# Shaping a minibinder against N-acetylneuraminate lyase

The starting design is a 92-residue minibinder that lays its fifth and sixth strands against strands of its target, Streptococcus N-acetylneuraminate lyase.

Target sequence: MLKNPRVIGVKNSSMPVQDIQTFVSLGGEDHIVFNGPDEQFLGGRLMGARAGIGGTYGAMPELFLKLNQLIADKDLETARELQYAINAIIGKLTSAHGNMYGVIKEVLKINEGLTIGSVRSPLTPVTEEDRPVVEAAAALIRETKERFL

Starting binder: SSYGRIYNPNGIYDLTLESEEEETFEKDGETIRIDDTTYTIRDKDGKVVGTLTLVDVTVTDKDTGESKSITFVYLDDGENNILSNPLLHIAV

Structure prediction before any mutation:
């Protein structure tokens, strides 16, 4: 059997969602545009992104997979509601004093009993002052899964 | 250590860092930074099923400090077809 060639795509990390449409037009069907900003995943998908690279997927992958399914099914009212709920979770994750990736690591320990790899320095450490935010984010993820999954 | 995962309908795949390279140069009032990162893709059993390379290009205007960036994504997944609309979580 022949091996697949390397696939070339681009990730859009800018906030203007129109940049995704521009990349889709330039790349055509043989290239994949990856949505970057997690907070506008729905918008990026509607403008033509078919994939994503995101910093918060690891905290709640089931919610993003569900969002992707709702978009594919054209259930856009539910998709918008889920995107809003995801954005509330992201708001919690980013409200800590510590860096967001460290917060996600702690959330995964609470919700999944999971340890993921090292955080690359230099990043602001997660401390005990962040514990209430970590626990609130973990709970909000669990509650949101109950609502949508 | 593992820095990321691929989530898609076909399953969950782990990314193991293989290499990182960085290059920086300046041209006509801009600083251009290129970060080239390669991961091995492994399935749930630890079997290698491909490689993922991310090439981050960041252009910074030296006068304003404004930055724009784009990431080029290269995948060699052979016969495994794991990039049907993947969600990539890359820890930084």
């Amino acid at each position: 059997m022949l091996k697949n060639p390397r696939v070339i795509g681009v990730k859009n990390s800018s906030m203007p969602v129109q940049d995704i449409q521009t990349f889709v037009s330039l790349g055509g069907e043989d290239h994949i545009v990856f949505n970057g900003p997690d907070e506008q995943f729905l918008g990026g998908r509607l403008m033509g992104a078919r994939a994503g690279i995101g910093g918060t997927y690891g905290a709640m992958p089931e919610l993003f997979l569900k969002l992707n399914q709702l978009i594919a099914d054209k259930d856009l009212e539910t998709a918008r509601e889920l995107q809003y709920a995801i954005n509330a979770i992201i708001g919690k994750l980013t409200s800590a004093h510590g860096n967001m990736y460290g917060v996600i690591k702690e959330v995964l320990k609470i919700n999944e009993g999971l340890t993921i790899g090292s955080v690359r320095s230099p990043l602001t450490p997660v401390t005990e002052e962040d514990r209430p935010v970590v626990e609130a984010a973990a709970a909000l993820i669990r509650e949101t899964k109950e609502r949508f999954l | 250590s593992s820095y990321g995962r691929i989530y898609n309908p076909n399953g969950i795949y782990d990314l193991t860092l293989e290499s990182e390279e960085e290059e920086t140069f300046e041209k006509d009032g801009e600083t251009i930074r290129i970060d080239d990162t390669t991961y091995t893709i492994r399935d749930k059993d630890g079997k290698v099923v491909g490689t993922l390379t991310l090439v981050d290009v960041t252009v910074t205007d030296k006068d304003t400090g404004e930055s724009k960036s784009i990431t080029f994504v290269y995948l060699d997944d052979g016969e495994n077809n794991i990039l049907s609309n993947p969600l990539l979580h890359i820890a930084v």

On strand 5, binder T71, V73 and L75 form backbone hydrogen bonds with target K11, G9 and V7. On strand 6, binder L88 pairs with target G52 and G54, while binder L87 nestles among target F41, Y57, F64 and L65.

All structures and binding outcomes here are computed predictions, not measurements. Each step mutates the current lead, initially this design.

## The strands and their flanking loop

Is the N8T, N80K, N85E variant a stronger binder? No, it is predicted to bind about as well. Binder position 8 grazes target L65 either way. In the binder's loop, K80 newly brushes target R6, and E85 adds target R45 to faint contacts with R50 and N68. The new charges form no steady salt bridge.

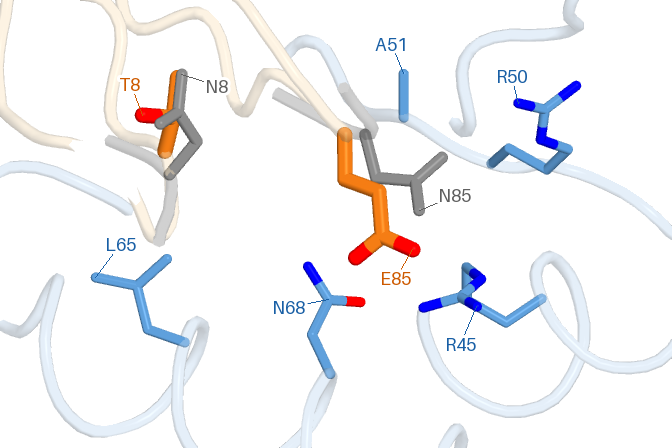
N85E and N8T, with old side chains gray, new ones orange, and target R45, R50, L65 and N68 blue. Each close-up shows one of several predicted models, with close polar atoms joined by dashes; some don't hold up in repeat predictions, and the text doesn't count them.

Would E20W, V73I and H89S strengthen the binder's grip? No, predicted binding stays roughly where it was. The larger I73 keeps its backbone pairing and reaches target V10 and I53. However, W20 gives up a salt bridge to target R120, and S89 loses touch with target G55 and G58. Gains and losses may cancel.

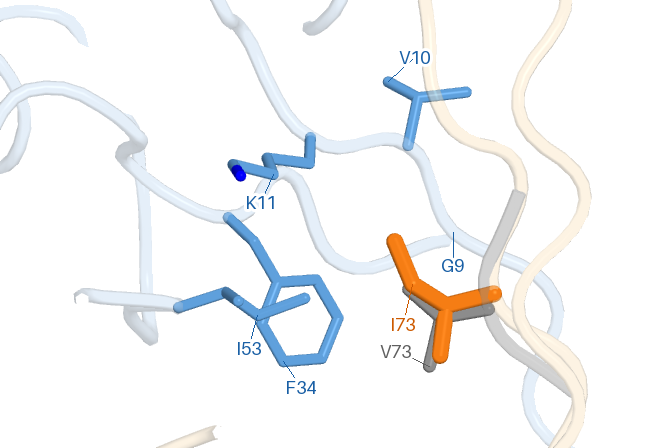
V73I beside target G9, V10, F34 and I53.

Does the S84D, P86S, L88I variant bind more tightly or more loosely than the current lead? More tightly, by prediction, and it becomes the new lead. Binder position 84, previously idle, forms a salt bridge with target R50. S86 gives up proline's contact with target A51 but keeps the backbone bond to G52. I88 retains leucine's contacts and adds target F34, suggesting that its branched shape suits this hydrophobic surface. Nearby, binder L83 settles against target F34, and binder N85 hydrogen-bonds to target R45 and R50. No single mutation can take the credit.

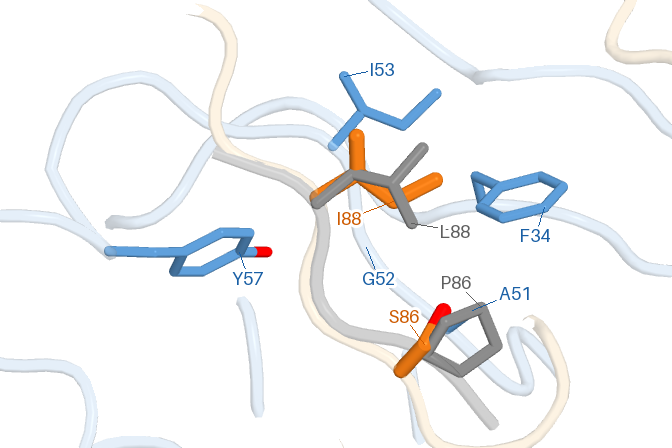
L88I and P86S with target F34, A51, G52 and I53.

What happens when the binder carries R5F, G78W and D84V? Predicted binding stays level. Neither new aromatic ring finds a steady partner. V84 trades the salt bridge for nonpolar contact with target I32, so that charge pair appears replaceable.

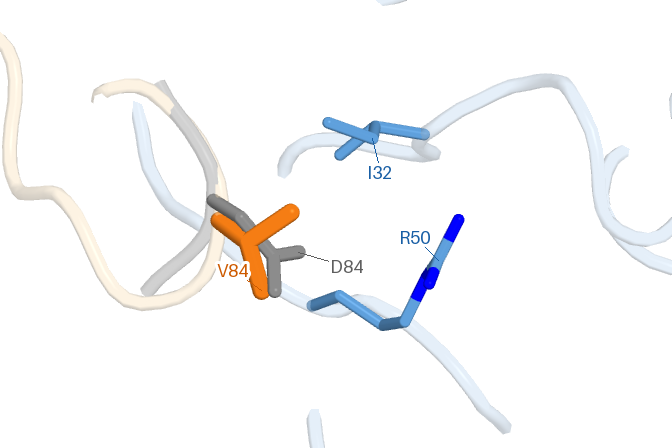
D84V near target I32 and R50.

## The hydrophobic surfaces along strands 5 and 6

Is the G78P, S86R, L87D variant a stronger binder? No, it is predicted to be far weaker. P78 stays off the target, and R86 loses the backbone bond to target G52. D87 hydrogen-bonds to target N68 but abandons the hydrophobic cluster that held leucine. The binder shifts, and its loop loses contacts with target F34, R45 and R50. A charge facing an oily patch is a plausible cause.

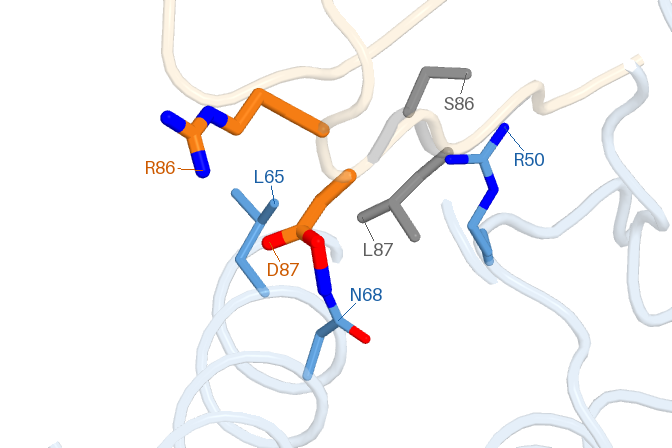
L87D and S86R, superimposed on the variant's pose, with target R50, L65 and N68.

Would D76A, L83R and I88R strengthen the grip? No, the predicted grip weakens greatly. In the lead, binder D76 rests on target P5, while binder L83 and I88 cover target F34. The variant cannot be placed reliably, so its contacts are unknown, though arginines seem poor substitutes on that nonpolar surface.

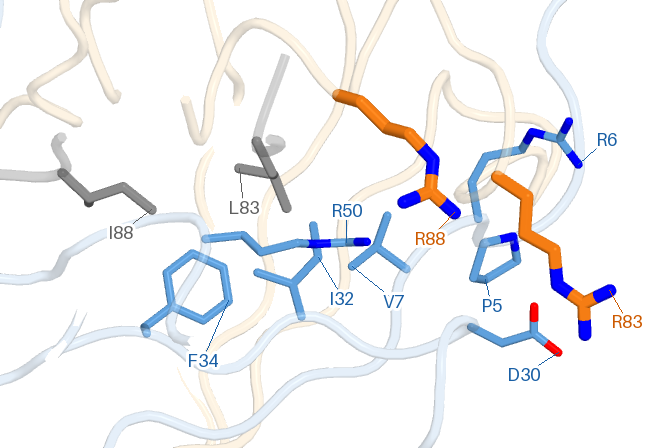
I88R and L83R, overlaid on the lead's pose, near target I32, F34 and R50.

Do R5F, Y74W and S86T make binding tighter or looser? Looser, according to the prediction. F5 loses arginine's glancing contact with target I116, W74 leans more firmly on target V7, and T86 preserves the bond to target G52. These contacts do not readily explain the decline.

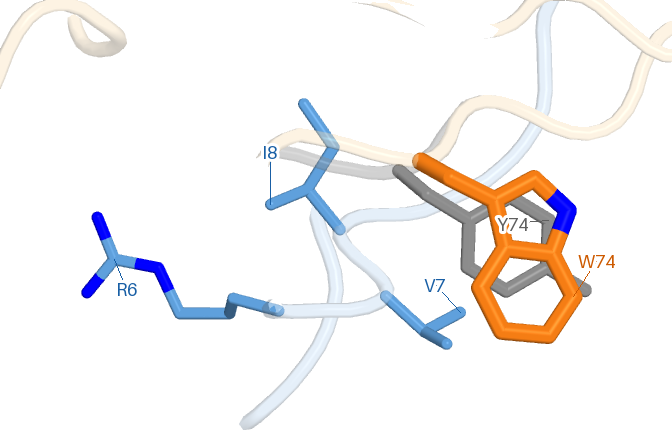
Y74W alongside target R6, V7 and I8.

What happens with D77L, N80Q and I88S? Binding is expected to deteriorate. The loop mutations remove faint contacts with target K3, N4 and R6. S88 still pairs with target G52 but lets go of F34, I53 and G54. The binder shifts and loses its salt bridge to target R50. Serine probably offers too little nonpolar surface.

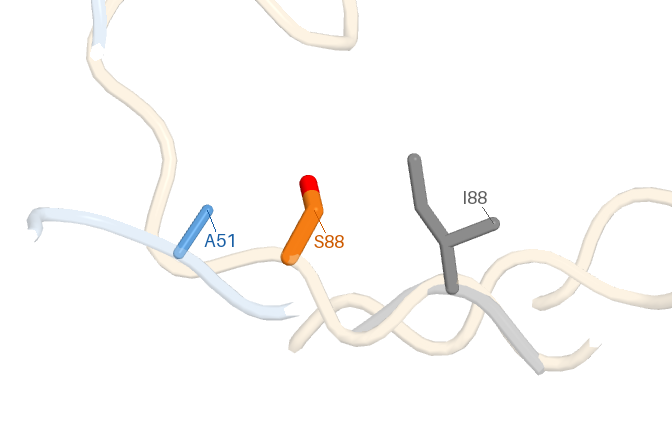
I88S, superimposed on the variant's pose, beside target A51.

Is the F72Q, Y74N, I88T variant stronger? No, it is modelled as a weaker binder. Binder position 72 moves from target V10 to M1, and binder N74 rests against target V7. T88 loses the same contacts as serine, and the binder again shifts. Threonine branches like isoleucine, which hints that branching alone is insufficient.

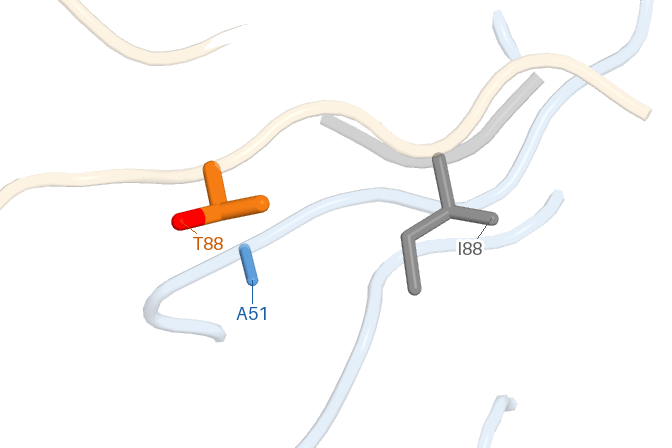
I88T beside target A51, with the lead overlaid on the variant's pose.

Would Y3L, L54W and L75M tighten the hold? No, predicted binding falls sharply. W54 gains firmer contact with target I53, but L3 loses tyrosine's packing against target I116 and G117 and its hydrogen bond to the G117 backbone. M75 drops the lead's backbone bond to target R6, and binder H89 loses its bond to target G58. These losses may outweigh the added packing.

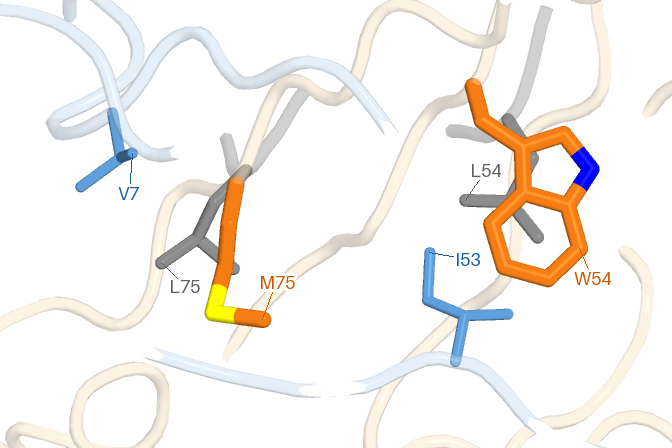
L75M and L54W with target V7 and I53.

Does the N80V, L83K, I88R variant bind more tightly or more loosely? More loosely, by prediction. V80 loses a light touch on target R6, and position 83 moves from target F34 to I8. R88 keeps only the backbone bond to target G52. Again, lost packing on F34 and I53 is a likely contributor.

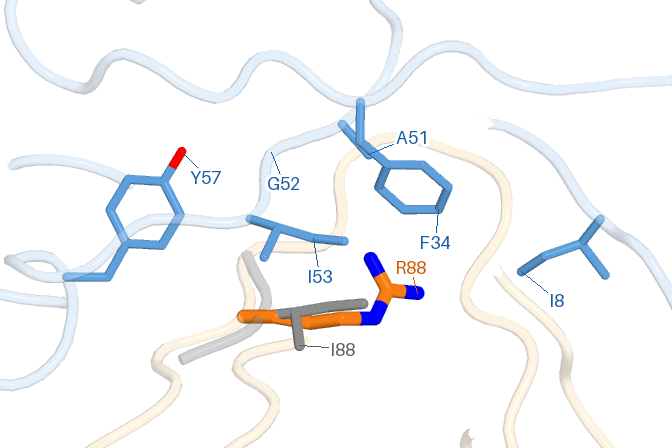
I88R among target I8, F34, G52 and I53.

## The loop, strand 6 and the tail

What happens when the binder carries S69E, N80K and V92N? Predicted binding improves, and these mutations join the current lead. E69 sits more firmly against target S13, while N92 rests on target Y101 as valine did. Position 80, which merely skimmed target R6, now lies along I8 and I32 and hydrogen-bonds to the D30 backbone. Lysine's long stem and polar tip suit those roles, despite the like charge of target R50 nearby. Yet N80K made no such contacts in the first step, so its surroundings probably matter.

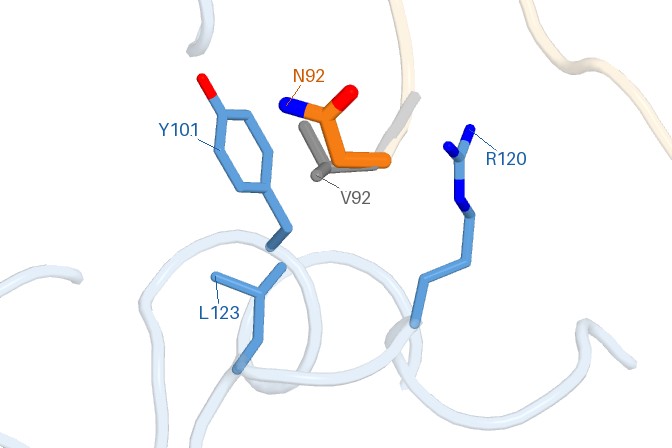
V92N with target Y101, R120 and L123.

Is the E23F, I88N, N92V variant a stronger binder? No, it is predicted to be much weaker. Position 23 stays away from the target, and V92 only brushes it. Polar N88 surrenders target F34, I53 and G54, while binder K80 releases target D30 and I32. Disturbing strand 6 may unsettle the adjoining loop.

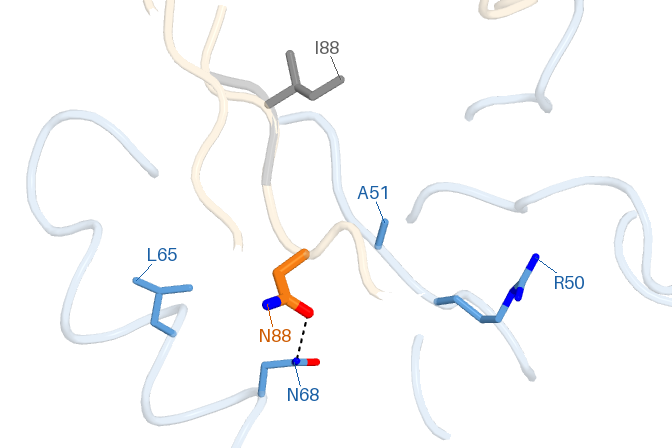
I88N, superimposed on the variant's pose, near target R50, A51, L65 and N68.

Would E69S, D84F and N92V strengthen the grip? No, the computed grip weakens. S69 barely reaches target S13, and V92 stays on target Y101. F84 touches target I32 and R50 but cannot form aspartate's salt bridge. Since the D84V variant tolerated losing that bridge, the ring's bulk or the reduced contact at position 69 may matter more.

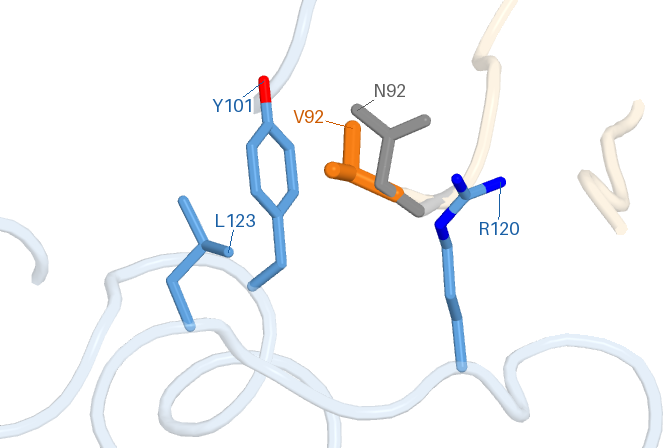
N92V near target Y101, R120 and L123.

Do K80P, L87I and N92V make binding tighter or looser? Neither; predicted binding is about the same, and the lead stands. I87 keeps leucine's hydrophobic partners and adds target P61, while the V92 backbone bonds to target K105. These gains may offset P80's loss of most of lysine's contacts and binder H89's lost bond to target G58.

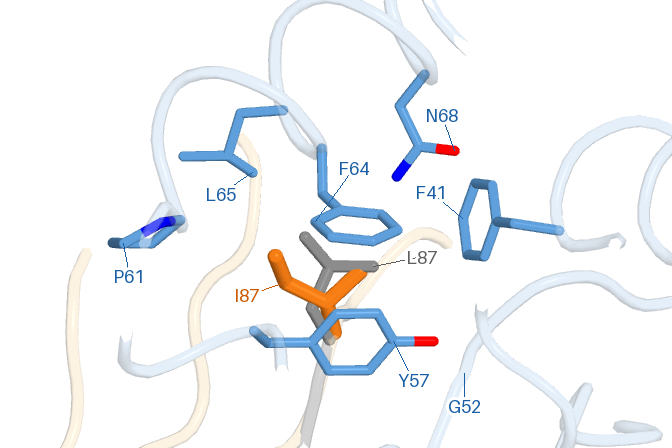
L87I among target F41, Y57, P61, F64 and L65.

## The whole interface

The best design carries S69E, N80K, S84D, P86S, L88I and V92N, and is predicted to bind far better than the start, with a confidently modelled interface.

Final binder: SSYGRIYNPNGIYDLTLESEEEETFEKDGETIRIDDTTYTIRDKDGKVVGTLTLVDVTVTDKDTGESKEITFVYLDDGEKNILDNSLIHIAN

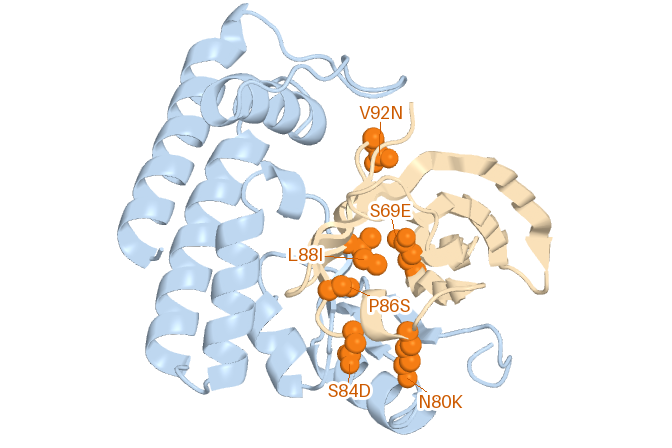
The final complex, with the target pale blue, the binder pale orange and mutated side chains as orange spheres.

The predictions favor backbone pairing from binder positions 71 and 73 to target I8, G9 and K11, and from positions 86 and 88 to target G52 and G54. They favor hydrophobic side chains around that pairing: isoleucine at 88 against target F34 and I53, leucine at 83 against F34, and leucine or isoleucine at 87 among target F41, Y57, F64 and L65. Binder K80 and D84 add loop contacts but appear replaceable.

Although no mutation is tested alone, the predictions consistently disfavor variants with polar or charged side chains at binder positions 83, 87 or 88. They also caution against changing binder Y3, L54 and L75 together, and show no gain from aromatic rings that find no partner on the target.